The target was a cupredoxin domain-containing protein from an uncultured Tolumonas species, and the sequence used may represent just one domain of it. The site was a patch of loops and neighboring strands in the C-terminal half of the chain, and the binder was a nanobody (VHH).

Target sequence: MKSALFALSLVIATSMFSSGCYSKETMDSPPQKANTSPATMNTTSMMNVSIMGFAFNPENVTVKMGSSITWTNQDRAPHTITSDDGSWDSGKIMQNGKYTHKFDKAGTFTYYCAVHPSMKGTIIVTP

Starting nanobody: QVQLVESGGGLVQSGDSLRLSCTASGRTYSIKSMGWYRQAPGKRRELVADINRFGNTSYADSVKGRFTISRDNTKDTVYLQMNSLKPEDTAVYYCNALTLERNYDYWGKGTQVTVSS

All structures were computed, and every effect described rests on a prediction model's assessment of the interface, not on a measurement. Numbering runs sequentially along each chain and follows no antibody scheme. Replacements were always in the nanobody, and each design was built from and compared with the current lead, initially the starting sequence.

The first design had glutamate in place of Asn52, a CDR2 residue that hydrogen-bonded to the backbone of the target's Asp89. It ranked far worse, and the model could not place the nanobody reliably. A longer, negatively charged side chain probably fitted poorly so close to an aspartate.

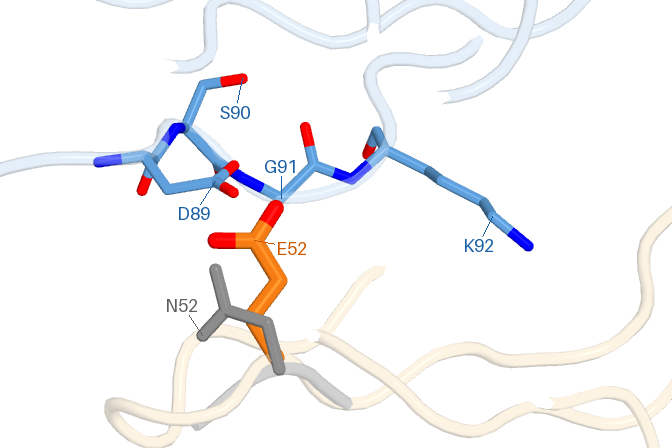
Glutamate (orange) in place of Asn52 (gray), overlaid on the earlier pose, with target residues Asp89 to Lys92 (blue). Each close-up shows one of several predicted models, with close polar atoms joined by dashes; the text follows the consensus of the predictions, so the two can differ.

Next came leucine in place of Phe54 and arginine in place of Tyr59, both in CDR2. The phenylalanine had rested against the target's Ser87, Trp88 and Asp89, while the tyrosine only grazed its Met94. The calculation disfavored this pair and gave no dependable pose. Leucine may have covered the loop less well than a flat ring, although the arginine could also have been responsible.

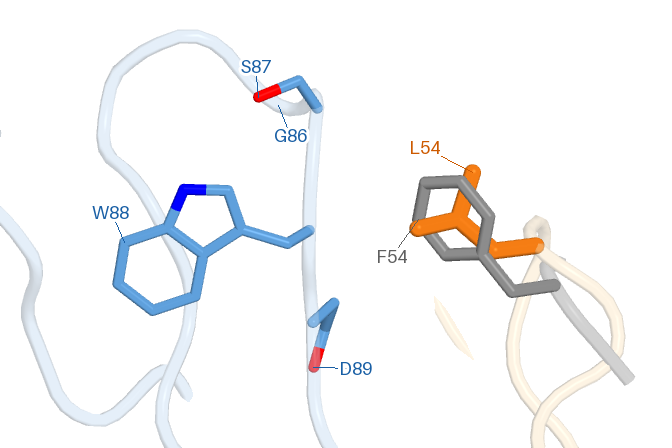
Leucine in place of Phe54, with target residues Gly86 to Asp89.

The third design combined serine in place of Asn52, the partner of the target's Asp89 backbone, with glutamate in place of Asp105, a CDR3 residue without a steady contact. Predicted binding was greatly improved, and this became the current lead. Ser52 kept the backbone hydrogen bond and also packed against the target's Ser90, while Glu105 formed a salt bridge with the target's Lys92.

The pose shifted as well. The nanobody's Asp50 traded its salt bridge with Lys92 for a bond to that residue's backbone. The nanobody's Asn56 moved its hydrogen bond from the Asp89 backbone to that of Ser90 and settled against the target's Tyr99. A smaller residue at 52 plausibly let CDR2 reseat, and glutamate's extra methylene may have brought its charge within reach of the lysine, but the two effects were not separated.

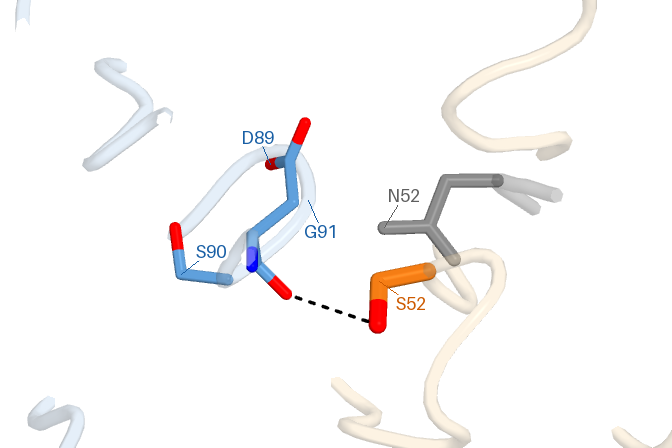
Serine in place of Asn52, with target residues Asp89, Ser90 and Gly91.

The fourth design had histidine in place of Phe54, threonine in place of Asn56, valine in place of Tyr59 and threonine in place of Arg102. Positions 54, 56 and 59 had the contacts already described, and Arg102 in CDR3 lay against the target's Tyr112 and Pro117, near the like charge of its Lys120. The design was far inferior by the score. His54 kept the loop packing and added a hydrogen bond to the target's Gly86 backbone, and Val59 still skimmed Met94. However, Thr56 lacked the bond to the Ser90 backbone, Thr102 had no steady contact, and the nanobody's Arg44 approached the target's Arg76. The lost contacts and this possible repulsion may have outweighed the new bond.

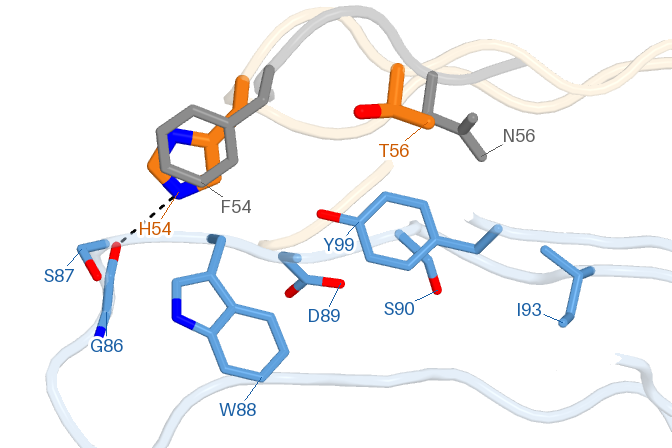
Histidine in place of Phe54 and threonine in place of Asn56, with target residues Gly86 to Ser90, Ile93 and Tyr99.

A hydroxyl was then added to one ring and removed from another: tyrosine in place of Phe54, on the target's Ser87 to Asp89, and phenylalanine in place of Tyr59, at the edge of its Met94. This design underperformed in silico. Tyr54 retained the packing and bonded to the Gly86 backbone, while Phe59 remained peripheral. The contacts did not explain the decline.

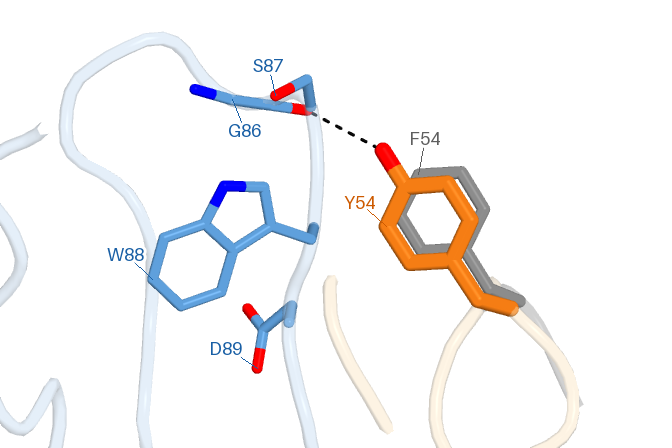
Tyrosine in place of Phe54, with target residues Gly86 to Asp89 and the earlier binder overlaid on the new pose.

Tyrosine in place of Phe54 appeared again, now with glutamate in place of Arg53, lysine in place of Arg102 and threonine in place of Asn103. Arg53 had brushed the target's Gly86 and Asn103 its Pro117, while Arg102 lay on Tyr112 and Pro117. Predicted binding was sharply reduced, and no convincing complex emerged. Reversing the charge at 53, near an aspartate-bearing loop, was one possible cause.

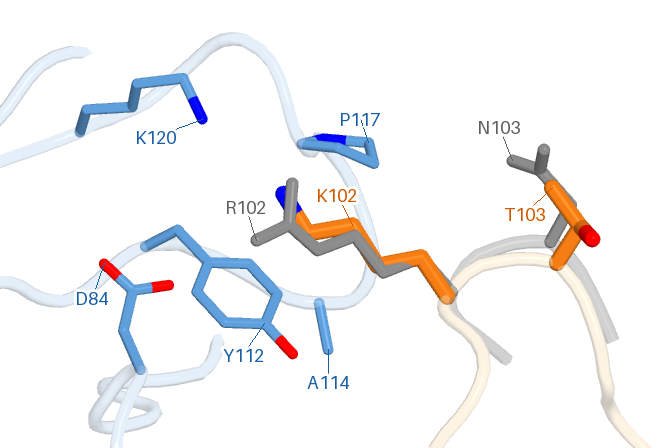
Lysine in place of Arg102 and threonine in place of Asn103, overlaid on the earlier pose near target residues Tyr112, Pro117 and Lys120.

The seventh design carried only arginine in place of Lys32, a CDR1 residue that packed against the target's Thr82 and hydrogen-bonded to its Tyr112. It ranked better and became the current lead. Arg32 formed a salt bridge with the target's Asp89. In CDR3, Asn103 came to rest on the target's Ala114 and Pro117 as Arg102 left Pro117. The gain belonged to this one replacement, probably because arginine's longer reach and broad guanidinium group suited the carboxylate.

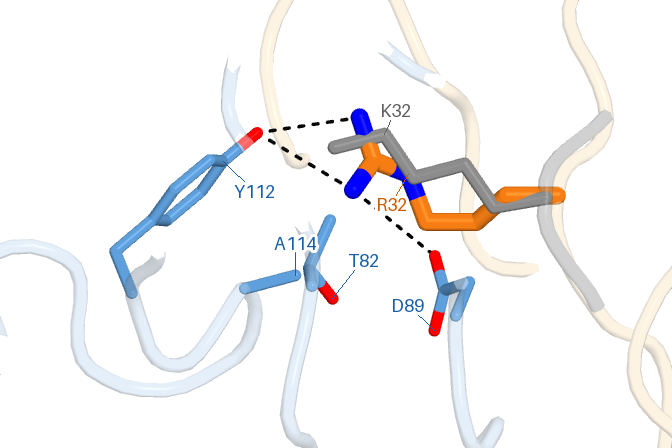
Arginine in place of Lys32, with target residues Thr82, Asp89, Tyr112 and Ala114.

The following design had glycine in place of both Phe54, which covered the target's Ser87 to Asp89, and Ser58, which hydrogen-bonded to the backbone of its Lys92. The calculation strongly disfavored it, leaving the pose uncertain. Removing both side chains presumably cost packing and may have made CDR2 too flexible.

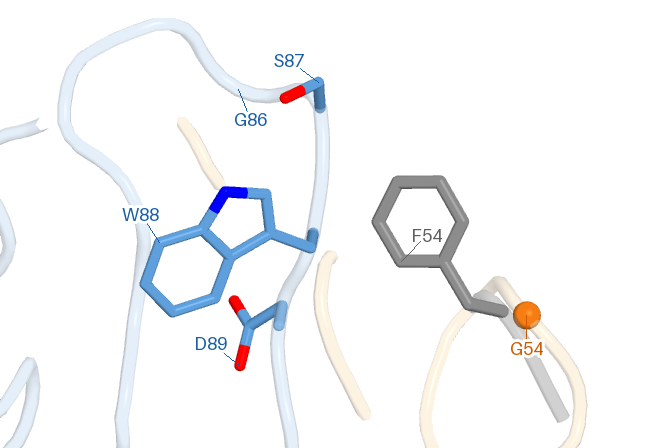
Glycine in place of Phe54, overlaid on the earlier pose, with target residues Gly86 to Asp89.

The ninth design had lysine in place of Arg32, asparagine in place of Ser52, phenylalanine in place of Leu98 and aspartate in place of Glu105. On the target, Arg32 and Ser52 had held Asp89, Leu98 had touched Ala114, and Glu105 had paired with Lys92. It ranked far worse and had no reliable pose. This was simply the starting sequence with Phe98, so it surrendered the earlier gains and added a ring that may have crowded the interface.

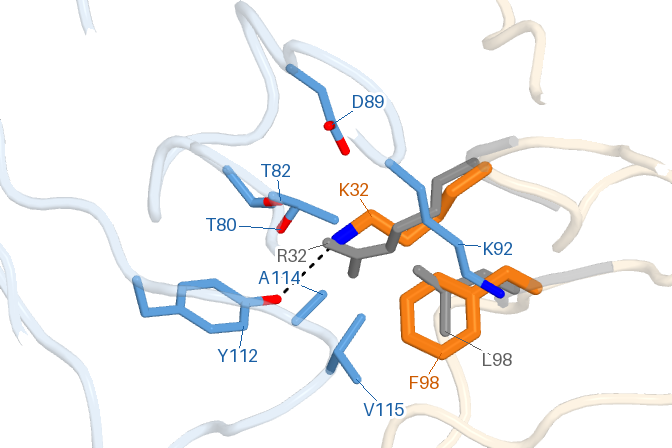
Phenylalanine in place of Leu98 and lysine in place of Arg32, with target residues including Asp89, Lys92 and Ala114.

Tyrosine in place of Arg32, the salt-bridge partner of the target's Asp89, was then paired with methionine in place of Tyr59, which skimmed its Met94. Predicted binding fell steeply. Tyr32 packed against Asp89 and Ala114 but offered no charge, and the nanobody's Leu98 and Asn103 both lost contact with Ala114. Met59 stayed marginal, making position 32 the likelier cause.

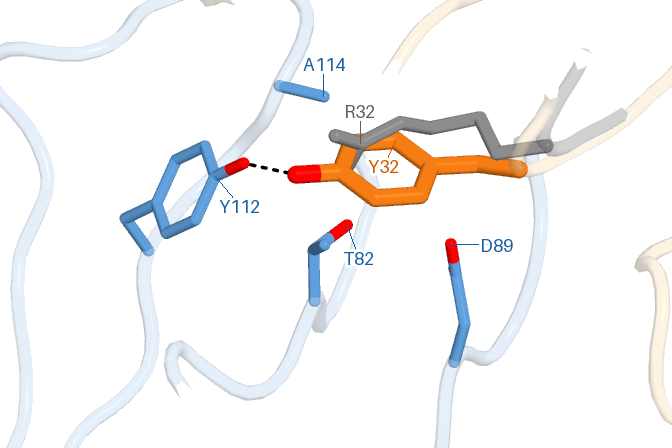
Tyrosine in place of Arg32, with target residues Thr82, Asp89, Tyr112 and Ala114.

Another design had lysine in place of Ser33, valine in place of Ser52, tyrosine in place of Phe54 and glutamine in place of the nanobody's Asn96. Ser33 had lightly touched the target's Gly91 and Lys92, Ser52 and Phe54 had met the loop around Asp89, and Asn96 had hydrogen-bonded to Lys92. It underperformed by a wide margin in silico, with no trustworthy pose. Valine lacks serine's hydroxyl, and a lysine beside the target's Lys92 could have been repelled.

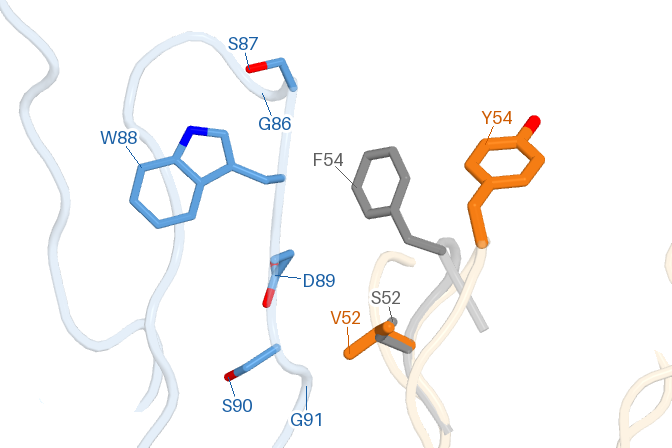
Tyrosine in place of Phe54 and valine in place of Ser52, overlaid on the earlier pose, with target residues Gly86 to Gly91.

The twelfth design put glycine in place of Ser52 and Ser58, which bonded to the target's backbone at Asp89 and Lys92, respectively. It was far inferior by the score, and the model settled on no clear arrangement. Smallness alone was evidently insufficient, and the serines' hydroxyls or their more restrained backbone probably mattered.

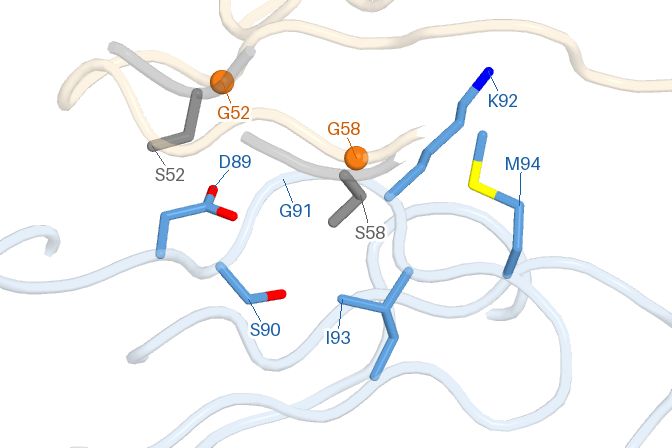
Glycine in place of Ser58 and Ser52, with target residues Asp89 to Met94.

Next were leucine in place of both Arg32 and Arg53, isoleucine in place of Ser58 and tryptophan in place of Asn103. These positions had made polar contacts with the target's Asp89, Gly86, Lys92 and Tyr112, respectively, and Asn103 also lay against Ala114 and Pro117. The design ranked far worse and could not be positioned with confidence. Hydrophobic side chains were probably poor substitutes on so polar a surface.

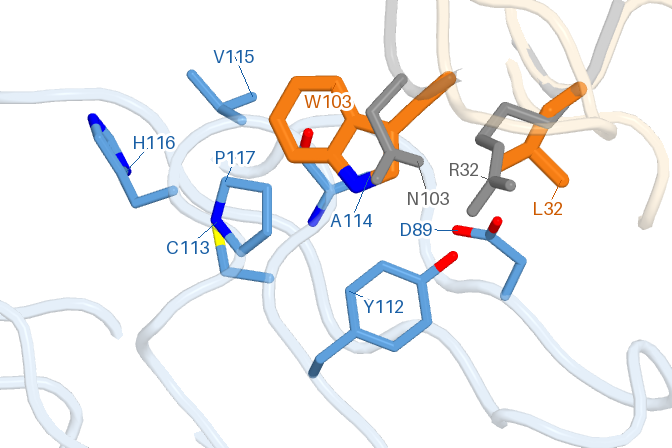
Tryptophan in place of Asn103 and leucine in place of Arg32, overlaid on the earlier pose, with target residues Asp89 and Tyr112 to Pro117.

The fourteenth design had lysine in place of Thr57 in CDR2, along with arginine in place of Leu100, tyrosine in place of Arg102 and lysine in place of Tyr104 in CDR3. Leu100 had grazed the target's Tyr112, and the others had no steady contact in the current lead. The calculation favored this design, and it took over as the current lead. None of the new side chains touched the target consistently. Elsewhere, the nanobody's Asp61 gained a hydrogen bond to the target's Asn96 and Ser52 regained its packing on Ser90, while Leu98 left Ala114 and Asn103 left Pro117. The benefit was perhaps indirect, through loop shape or overall charge, and could not be assigned to one replacement.

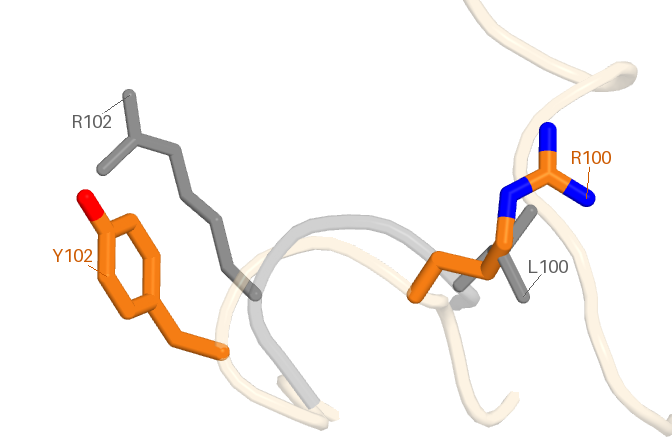
Arginine in place of Leu100 and tyrosine in place of Arg102, with the earlier binder overlaid on the new pose and no target residue near enough to draw.

Then came histidine in place of Arg32, glutamine in place of Leu98, and tryptophan in place of both Asn103 and Glu105. On the target, Arg32 had engaged Asp89 and Tyr112, Asn103 had met Tyr112 and Ala114, and Leu98 and Glu105 had contacted Lys92. Predicted binding was greatly reduced. His32 merely packed against Asp89, Trp103 had no steady partner, and Trp105 lay on the target's Val115. Gln98 bonded to Lys92 and the Ala114 backbone, and the nanobody's Asp50 recovered its salt bridge to Lys92, although its Tyr37 lost a bond there. The new contacts apparently could not compensate for losses that included the charge pairs at 32 and 105.

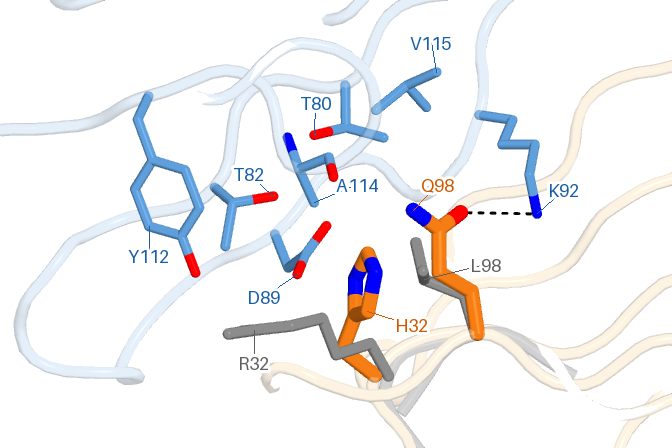
Histidine in place of Arg32 and glutamine in place of Leu98, with target residues including Asp89, Lys92, Tyr112 and Ala114.

The sixteenth design had threonine in place of Phe54, leucine in place of Ser58, isoleucine in place of Leu98 and aspartate in place of Glu105. Ser58 by then packed against the target's Ile93 and bonded to its Met94 backbone, Phe54 still covered Ser87 to Asp89, and the other two met Lys92. The calculation heavily disfavored it and found no credible pose. Losing the ring, losing the hydroxyl at 58 and shortening the acid could each have contributed.

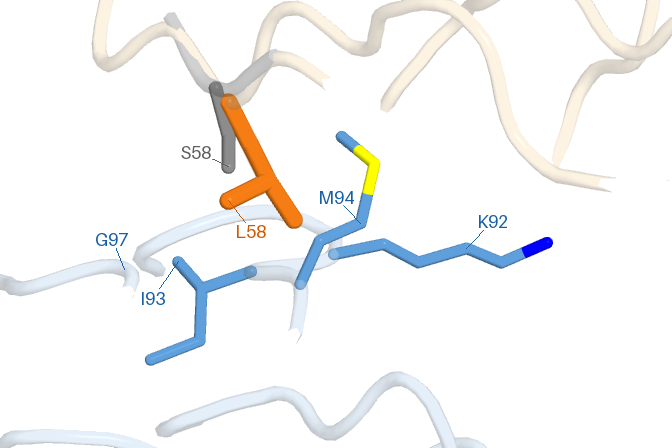
Leucine in place of Ser58, overlaid on the earlier pose, with target residues Lys92, Ile93, Met94 and Gly97.

The seventeenth design had valine in place of Phe54, glutamate in place of Ser58, serine in place of Tyr59 and tyrosine in place of Glu105. The old residues had met the target at Ser87 to Asp89, at Ile93 and Met94, faintly at Met94, and at Lys92, respectively. It ranked far worse, with its placement unresolved. Likely liabilities were the missing ring and salt bridge, and a long acid where serine had sat close to the target's backbone.

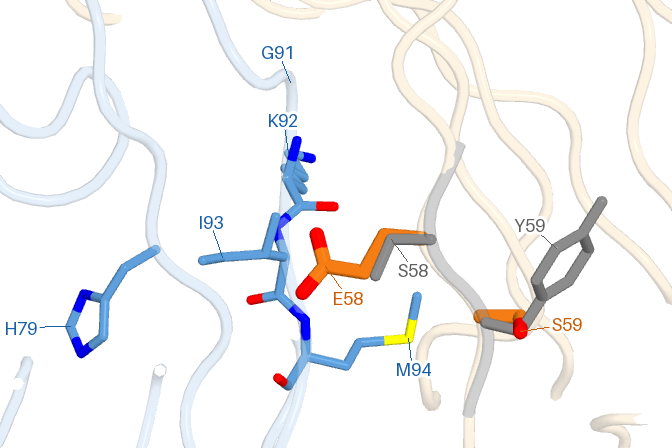
Glutamate in place of Ser58 and serine in place of Tyr59, overlaid on the earlier pose, with target residues His79 and Gly91 to Met94.

The best design overall was the fourteenth, which ranked far better than the start and had a confidently predicted interface. It carried Arg32, Ser52, Lys57, Arg100, Tyr102, Lys104 and Glu105.

Final nanobody: QVQLVESGGGLVQSGDSLRLSCTASGRTYSIRSMGWYRQAPGKRRELVADISRFGNKSYADSVKGRFTISRDNTKDTVYLQMNSLKPEDTAVYYCNALTREYNKEYWGKGTQVTVSS

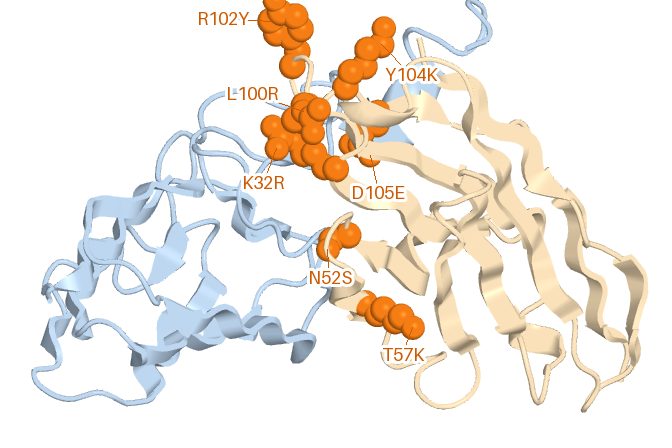
The final complex, with the target in pale blue, the nanobody in pale orange and the side chains that differ from the start as orange spheres.

The predictions favored a binder that answered two opposite charges on the target. Asp89 was best met by arginine at position 32, the only gain traced to a single replacement. Lys92 was best surrounded by the nanobody's Glu105 for charge, Tyr37, Asp50 and Asn96 for hydrogen bonds, and Leu47 and Leu98 for packing. Along the target's Ser87 to Met94 stretch, the favored CDR2 offered phenylalanine at 54 and compact polar residues that bonded to the backbone: Ser52, Asn56 and Ser58. The nanobody's Asn103 added contacts with the target's Tyr112 and Ala114.

The calculation disfavored glutamate at 52, along with designs that removed the charge at 32 or 105, replaced Phe54, or exchanged the CDR2 serines for glycine or bulkier residues. Apart from glutamate at 52, these changes came in combinations, so their individual costs remained uncertain. The predictions left the most room for change at 57, 100, 102 and 104, whose side chains made no steady contact with the target in the best design.